# Substitutions in a nanobody against a DUF6504 protein

The target is a DUF6504 domain-containing protein from Arsenicicoccus.

Target sequence: MRRCEDTIEVRYELRQEGRPVQFIWRGRLYDVRSVVDHWRERRPWWREVPDTRSITPADLEEEVWRVEAAPGRSGSLGVYDLAVRGSRWQLVRLSD

Starting nanobody, numbered sequentially along the chain: QVQLQESGGGLVQPGGSLRLSCSASGSTSNILLMGWYRQALGKQRELVANILSTGSTYYIDSVKGRFTISRDNAKNMVYLQMNSLKPEDTAVYFCNADEAVLRPGEPSDEYWGQGTQVTVSS

All structures here come from modelling, and every effect on binding is predicted from those modelled interfaces rather than measured.

## Step 1: Asp98 to Asn

The nanobody's Asp98, in CDR3, becomes Asn, and the design ranks better than the starting sequence. Both side chains rest against Leu29, on a strand of the target, so the contacts alone do not explain the gain.

Asn has nearly the shape of Asp but carries no charge. A carboxylate is costly to shield from water, and a leucine offers nothing in return, so a neutral amide may simply be easier to hold in this spot. Asn98 is kept, and this design becomes the parent sequence, the best so far and the one on which the next substitution is made.

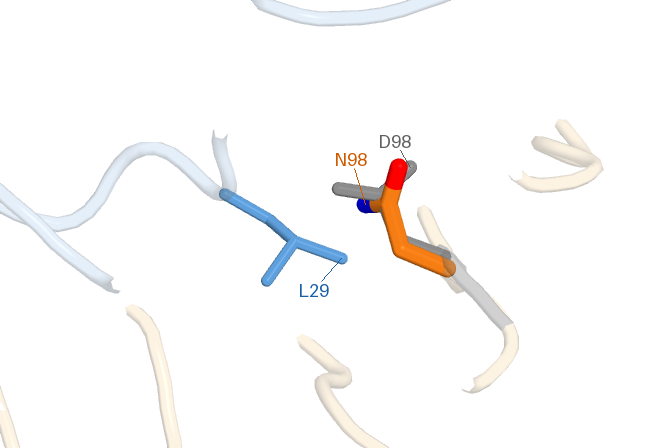
Asp98 to Asn beside the target's Leu29, with the old side chain in gray, the new one in orange and the target in blue. The close-ups each come from a single predicted structure, whose polar contacts are dashed; a bond that most other predictions lack is treated as absent in the text.

## Step 2: Glu106 to Lys

With Lys in place of Glu106 in CDR3, the design ranks about level with the parent sequence. Either residue only grazes the target's Asp31. Elsewhere, the nanobody's Ala100 gains contact with the target's Arg11, and its Pro104 with the target's Arg19 and Val32, while its Leu33 loses contact with the target's Leu29.

Reversing a charge near an aspartate might be expected to help, but no salt bridge forms. Position 106 probably lies too far out for its charge to matter much. Glu106 stays.

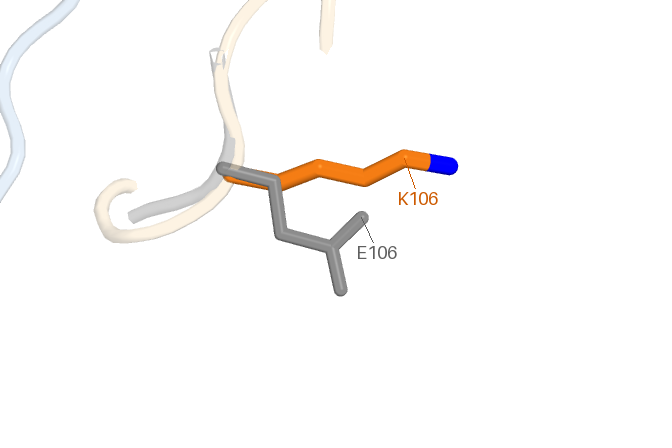
Glu106 to Lys, with no target residue near enough to be drawn.

## Step 3: Pro104 to Val

Replacing Pro104 in CDR3 with Val makes the design rank higher. The proline lies against the target's Glu13. The valine makes a backbone hydrogen bond to that residue and nestles among Arg19, Val21, Val32, Ser34 and Val35, all on target strands. The nanobody's Val101 gives up its contact with the target's Val21.

Two things may contribute. Proline has no backbone NH to donate, and replacing it supplies one. Valine also brings a compact, branched, nonpolar side chain to a patch containing three target valines. This step cannot separate the backbone effect from the packing. Val104 joins Asn98 in the parent sequence.

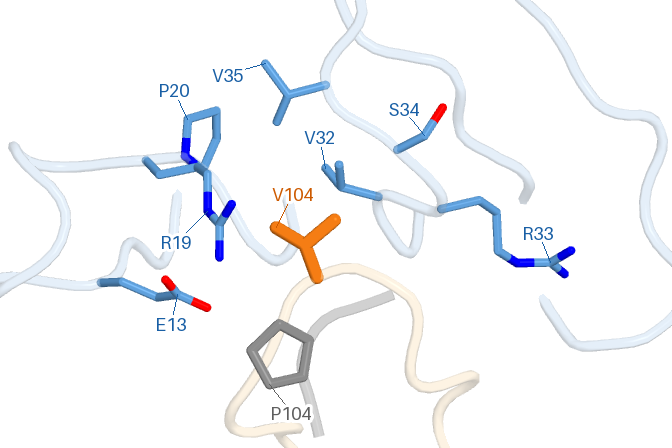
Pro104 to Val among the target's Glu13, Arg19, Pro20, Val32, Arg33, Ser34 and Val35.

## Step 4: Leu32 to Tyr

Leu32 in CDR1 is changed to Tyr, which leaves the ranking about where it was. The leucine sits against the target's Arg11 and Leu29. The tyrosine keeps both contacts and also reaches the target's Ile24.

There is evidently room for an aromatic ring, but touching one more residue brings no clear predicted benefit. Leucine may already cover the useful part of this surface. The parent sequence keeps Leu32.

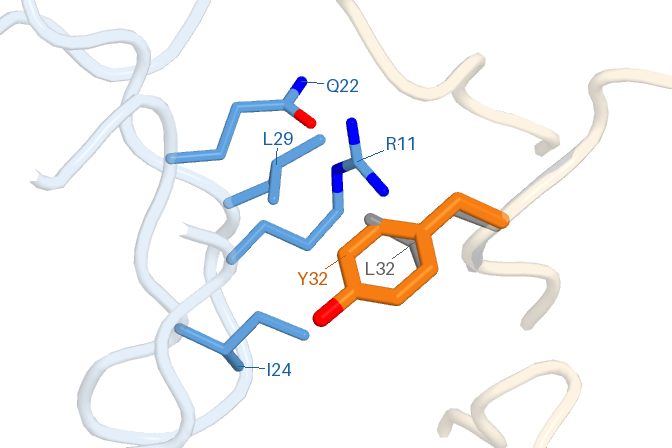
Leu32 to Tyr, shown with the target's Arg11, Gln22, Ile24 and Leu29.

## Step 5: Gly105 to Thr

When Gly105 in CDR3 becomes Thr, the design ranks far worse. The glycine forms a backbone-to-backbone hydrogen bond with the target's Val32. The threonine loses that bond and only brushes the target's Val32 and Arg33. Its neighbours suffer too: the nanobody's Val104 comes away from the target's Arg19 and Ser34, and its Val101 loses a backbone hydrogen bond to the target's Arg11.

Glycine can approach another chain closely and adopt backbone angles that are difficult for other residues. A branched side chain probably interferes with one or both, displacing this stretch of the loop. Gly105 is retained.

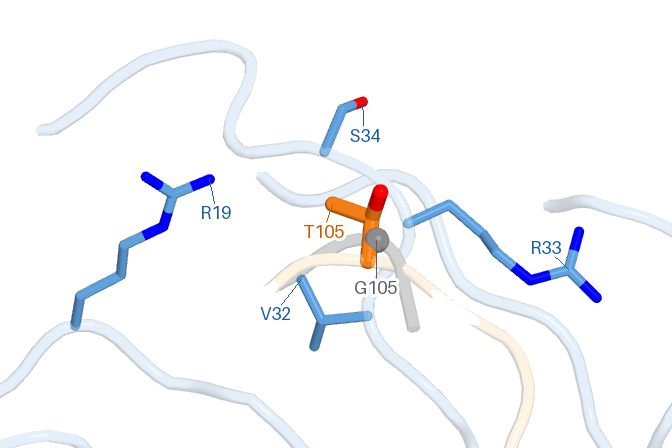
Gly105 to Thr near the target's Arg19, Val32, Arg33 and Ser34.

## Step 6: Gly105 to Ser

Ser goes in at Gly105, and the result ranks lower than the parent sequence. The backbone hydrogen bond with the target's Val32 survives, but the nanobody's Val104 no longer touches the target's Val35.

Serine is small and unbranched, which may be why it costs less than threonine. Even so, a short side chain seems enough to disturb the seating of the valine next door. The glycine stays.

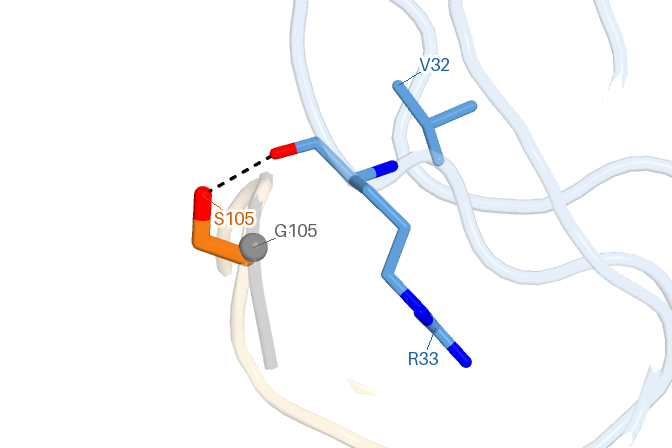
Gly105 to Ser alongside the target's Val32 and Arg33.

## Step 7: Gly105 to His

Changing Gly105 to His gives a design that ranks far lower. As with serine, the backbone bond to the target's Val32 holds, and the nanobody's Val104 loses the target's Val35.

The contacts do not explain why histidine fares so much worse than serine, though its bulk is a plausible cause. Preserving the hydrogen bond is clearly not sufficient. All three replacements fit the inference that this position needs the small size or backbone freedom of glycine, which remains in the parent sequence.

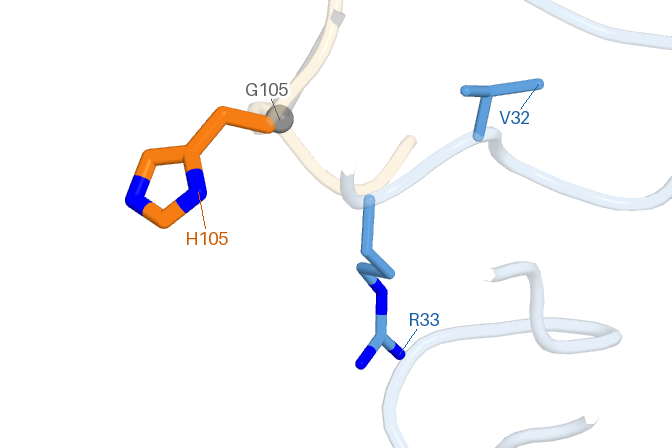
Gly105 to His alongside the target's Val32 and Arg33.

## Step 8: Leu33 to Gln

The substitution of Gln for Leu33 in CDR1 ranks worse. The leucine packs against the target's Leu29, whereas the glutamine makes only glancing contact with the target's Ile24, Gly27 and Leu29.

This part of the target is largely nonpolar. The likely cost is the exchange of a snug leucine-to-leucine contact for a polar amide that finds no hydrogen-bond partner on the target. Leu33 is kept.

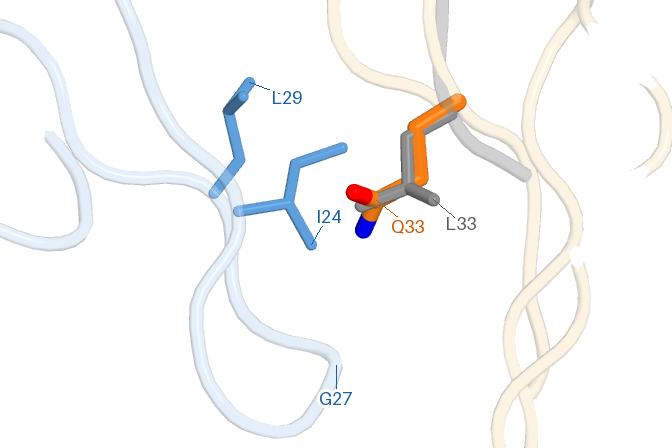
Leu33 to Gln facing the target's Ile24, Gly27 and Leu29.

## Step 9: Pro107 to Ile

Ile replaces Pro107 in CDR3, and the design ranks above the parent sequence. The proline touches Arg73, in a loop of the target. The isoleucine keeps that contact and adds one with Arg33, on a target strand.

Arginine is charged at its tip, but the carbon chain beneath offers a surface for nonpolar packing. Isoleucine probably benefits from reaching both arginines, and removing the proline ring may also let the backbone settle more comfortably. Ile107 is carried forward with Asn98 and Val104.

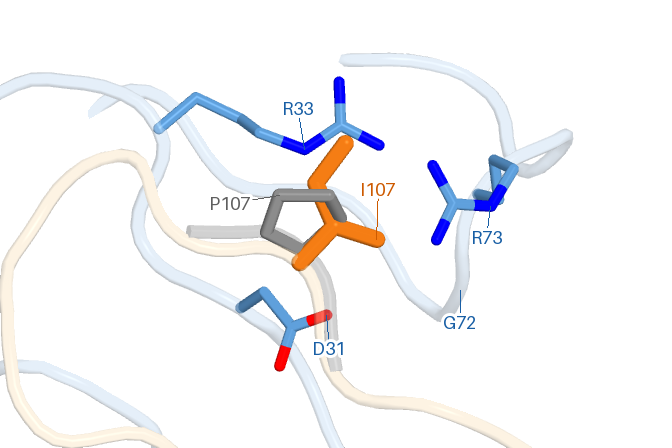
Pro107 to Ile with the target's Asp31, Arg33, Gly72 and Arg73.

## Step 10: Leu32 to Tyr, with Ile107 present

Leu32 in CDR1 is changed to Tyr on the updated parent sequence, and the two designs rank about the same. Like the leucine, the tyrosine lies against the target's Arg11 and Leu29, this time without reaching Ile24. The nanobody's Val101 picks up a contact with the target's Val21.

The ring makes no clear difference in either background, which suggests that the minor contacts coming and going around it count for little. Leu32 stays.

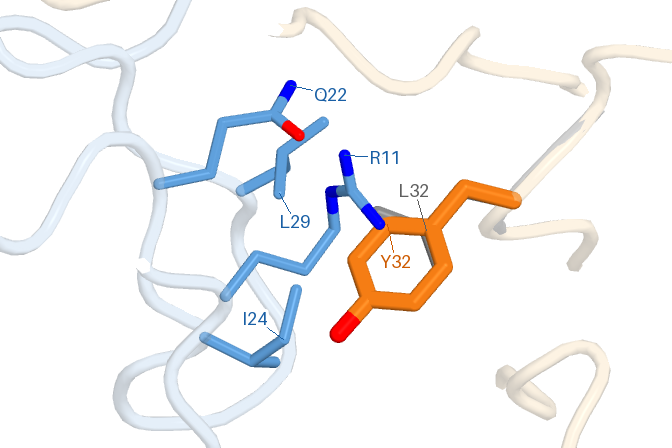
Leu32 to Tyr in the Ile107 background, with the target's Arg11, Gln22, Ile24 and Leu29.

## Step 11: Val101 to Glu

Putting Glu at Val101 in CDR3 makes the design rank worse. Both residues form backbone hydrogen bonds to the target's Arg11 and Gln22, and both pack against Gln22, so the contacts give no direct explanation.

One possibility is that the carboxylate is partly shielded from water without compensation, since it forms no salt bridge with the target's Arg11. Valine also favors an extended backbone, which may help present those hydrogen bonds. The parent sequence keeps Val101.

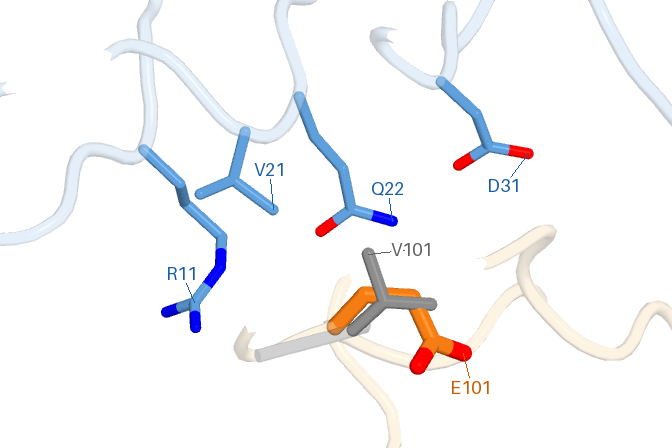
Val101 to Glu near the target's Arg11, Val21, Gln22 and Asp31.

## Step 12: Glu99 to Asp

Shortening Glu99 in CDR3 to Asp has no clear effect on the ranking. Each residue hydrogen-bonds to the target's Gln22 through its backbone.

Because the main chain makes the contact, removing one carbon from the side chain would be expected to matter little. Both residues are acidic, so this step says nothing about whether the charge is useful. Glu99 remains.

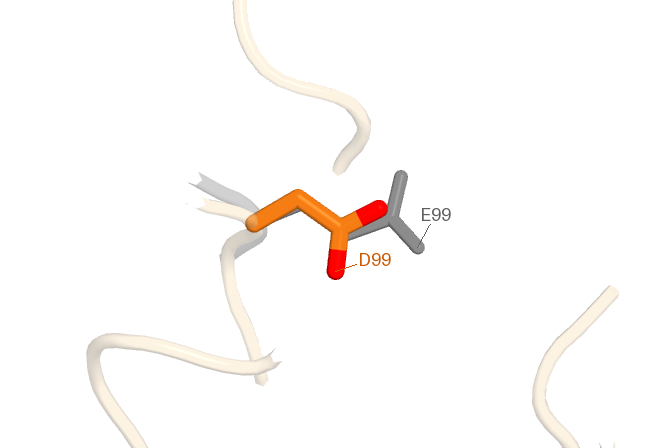
Glu99 to Asp, with no target residue within drawing range.

## Step 13: Leu32 to Ile

With Leu32 in CDR1 changed to Ile, the design ranks on a par with the parent sequence. The leucine contacts the target's Arg11 and Leu29, while the isoleucine contacts Leu29 alone.

Losing Arg11 here carries no evident cost. Leu, Tyr and Ile all keep the contact with the target's Leu29 and all rank similarly, so covering that residue may matter more than exact shape. Leu32 is left in place.

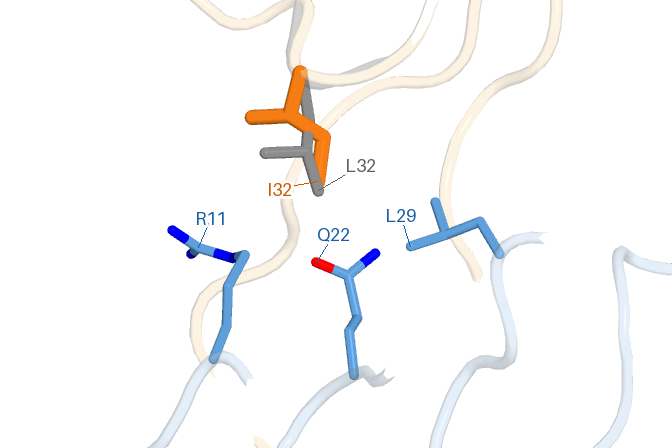
Leu32 to Ile beside the target's Arg11, Gln22 and Leu29.

## Step 14: Leu102 to Ala

Trimming Leu102 in CDR3 to Ala leaves the rank essentially unchanged. Both residues merely skim the target's Glu13 and Val21. Farther along the loop, the nanobody's Asp109 loses its salt bridge with the target's Arg73.

Removing most of the side chain costs little, which suggests that this leucine contributes little to the interface. The salt bridge may not be essential either, although this is only an indirect test of it. Leu102 stays.

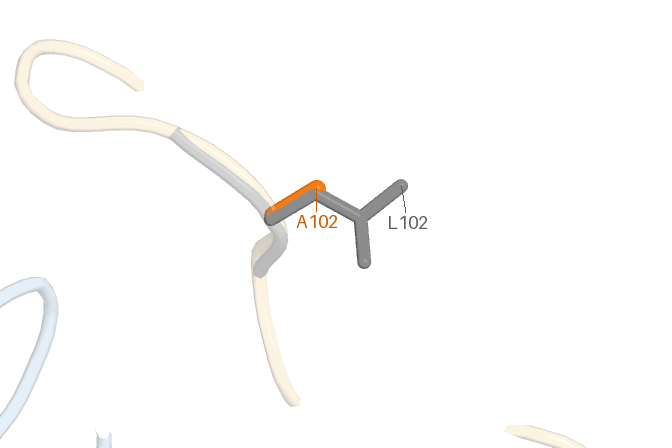
Leu102 to Ala, with no target residue close enough to show.

## Step 15: Ser53 to Thr

Ser53 in CDR2 becomes Thr, and the ranking holds about steady. Neither residue makes a lasting contact with the target.

The substitution keeps the hydroxyl and adds a methyl group, which apparently has no target surface to cover. Ser53 is retained.

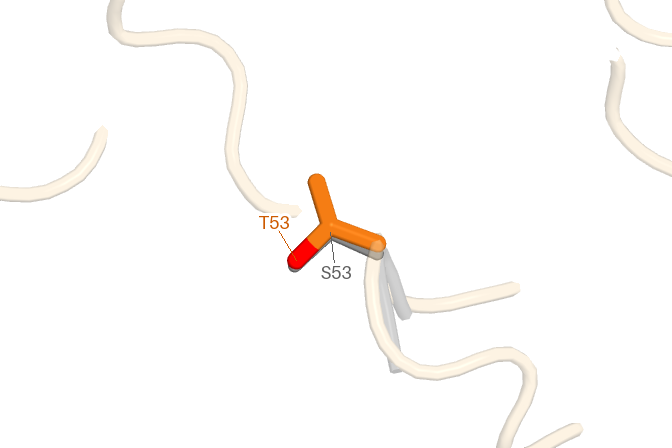
Ser53 to Thr, with no target residue near enough to appear.

## Step 16: Thr57 to Ala

Ala in place of Thr57 in CDR2 ranks much like the parent sequence. Position 57 has no consistent contact with the target before or after. The nanobody's Asn50 gains a packing contact with the target's Gly27, to no clear advantage.

The flanking Ser56 and Tyr58 of the nanobody both engage the target, so the side chain between them probably points away from it. The parent sequence keeps Thr57.

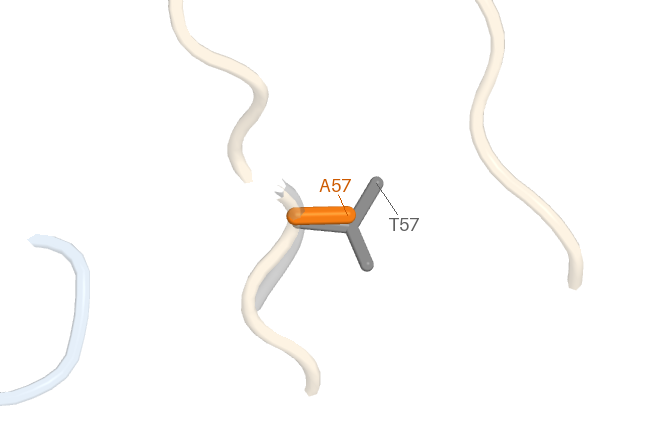
Thr57 to Ala, with no target residue in range to be drawn.

## Step 17: Leu102 to Lys

Exchanging Leu102 in CDR3 for Lys gives a design that ranks neither clearly higher nor lower. The lysine, like the leucine, is only in marginal contact with the target's Glu13 and Val21, and it forms no salt bridge with the glutamate. The nanobody's Ala100 loses its contact with the target's Arg11.

Large nonpolar, small and positively charged side chains all fare alike here, as would be expected of a position mostly exposed to solvent. Leu102 remains.

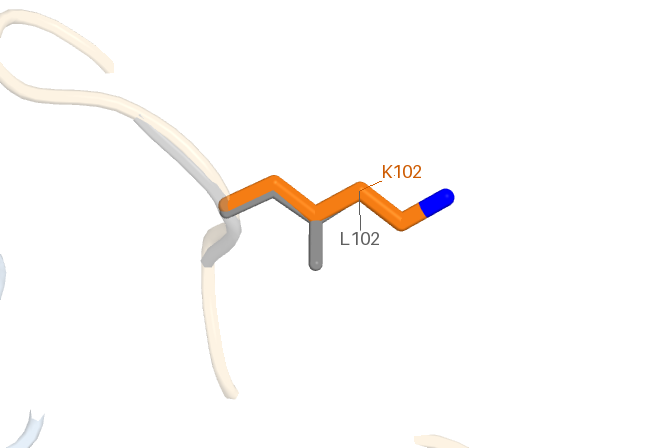
Leu102 to Lys, with no target residue close enough to be drawn.

## The resulting design

The best design overall carries three substitutions, all in CDR3: Asp98 to Asn, Pro104 to Val and Pro107 to Ile. It ranks far better than the starting nanobody, and its interface is predicted with confidence.

Final sequence: QVQLQESGGGLVQPGGSLRLSCSASGSTSNILLMGWYRQALGKQRELVANILSTGSTYYIDSVKGRFTISRDNAKNMVYLQMNSLKPEDTAVYFCNANEAVLRVGEISDEYWGQGTQVTVSS

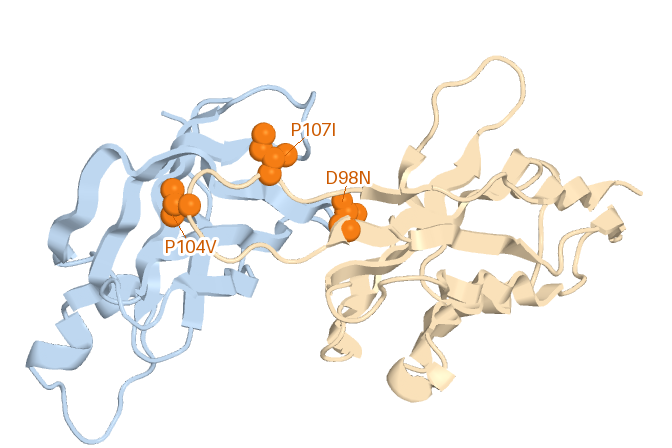
The whole final complex, with the target in pale blue, the nanobody in pale orange and the side chains that differ from the start as orange spheres.

## What this target wants from a binder

The predictions favor a CDR3 that lies along the target's strands and bonds to them through its backbone. In the nanobody, Glu99 bonds this way to the target's Gln22, Val101 to Arg11 and Gln22, Val104 to Glu13, Gly105 to Val32, and Ser108 to Asp31. Within this loop, the favored side chains are a compact nonpolar valine at 104 for the patch around the target's Val21, Val32 and Val35, glycine at 105, and isoleucine at 107 against the target's Arg33 and Arg73.

Around the target's Leu29, the models prefer uncharged partners: Asn rather than Asp at nanobody position 98, Leu rather than Gln at 33, and Leu, Ile or Tyr about equally at 32.

Other contacts are present but were not tested by substitution. The nanobody's Leu47, Asn50 and Tyr58 meet the target loop at Arg26 and Gly27, its Leu52 packs against the target's Glu9 and Ile24, and its Ser56 hydrogen-bonds to Glu9. Its Asp109 forms a salt bridge with the target's Arg73.

Nanobody positions 53, 57, 99, 102 and 106 tolerate the substitutions tried but gain nothing clear from them. The predictions argue against an acidic side chain at 98 or 101, a polar one at 33, proline at 104 or 107, and above all adding a side chain at 105.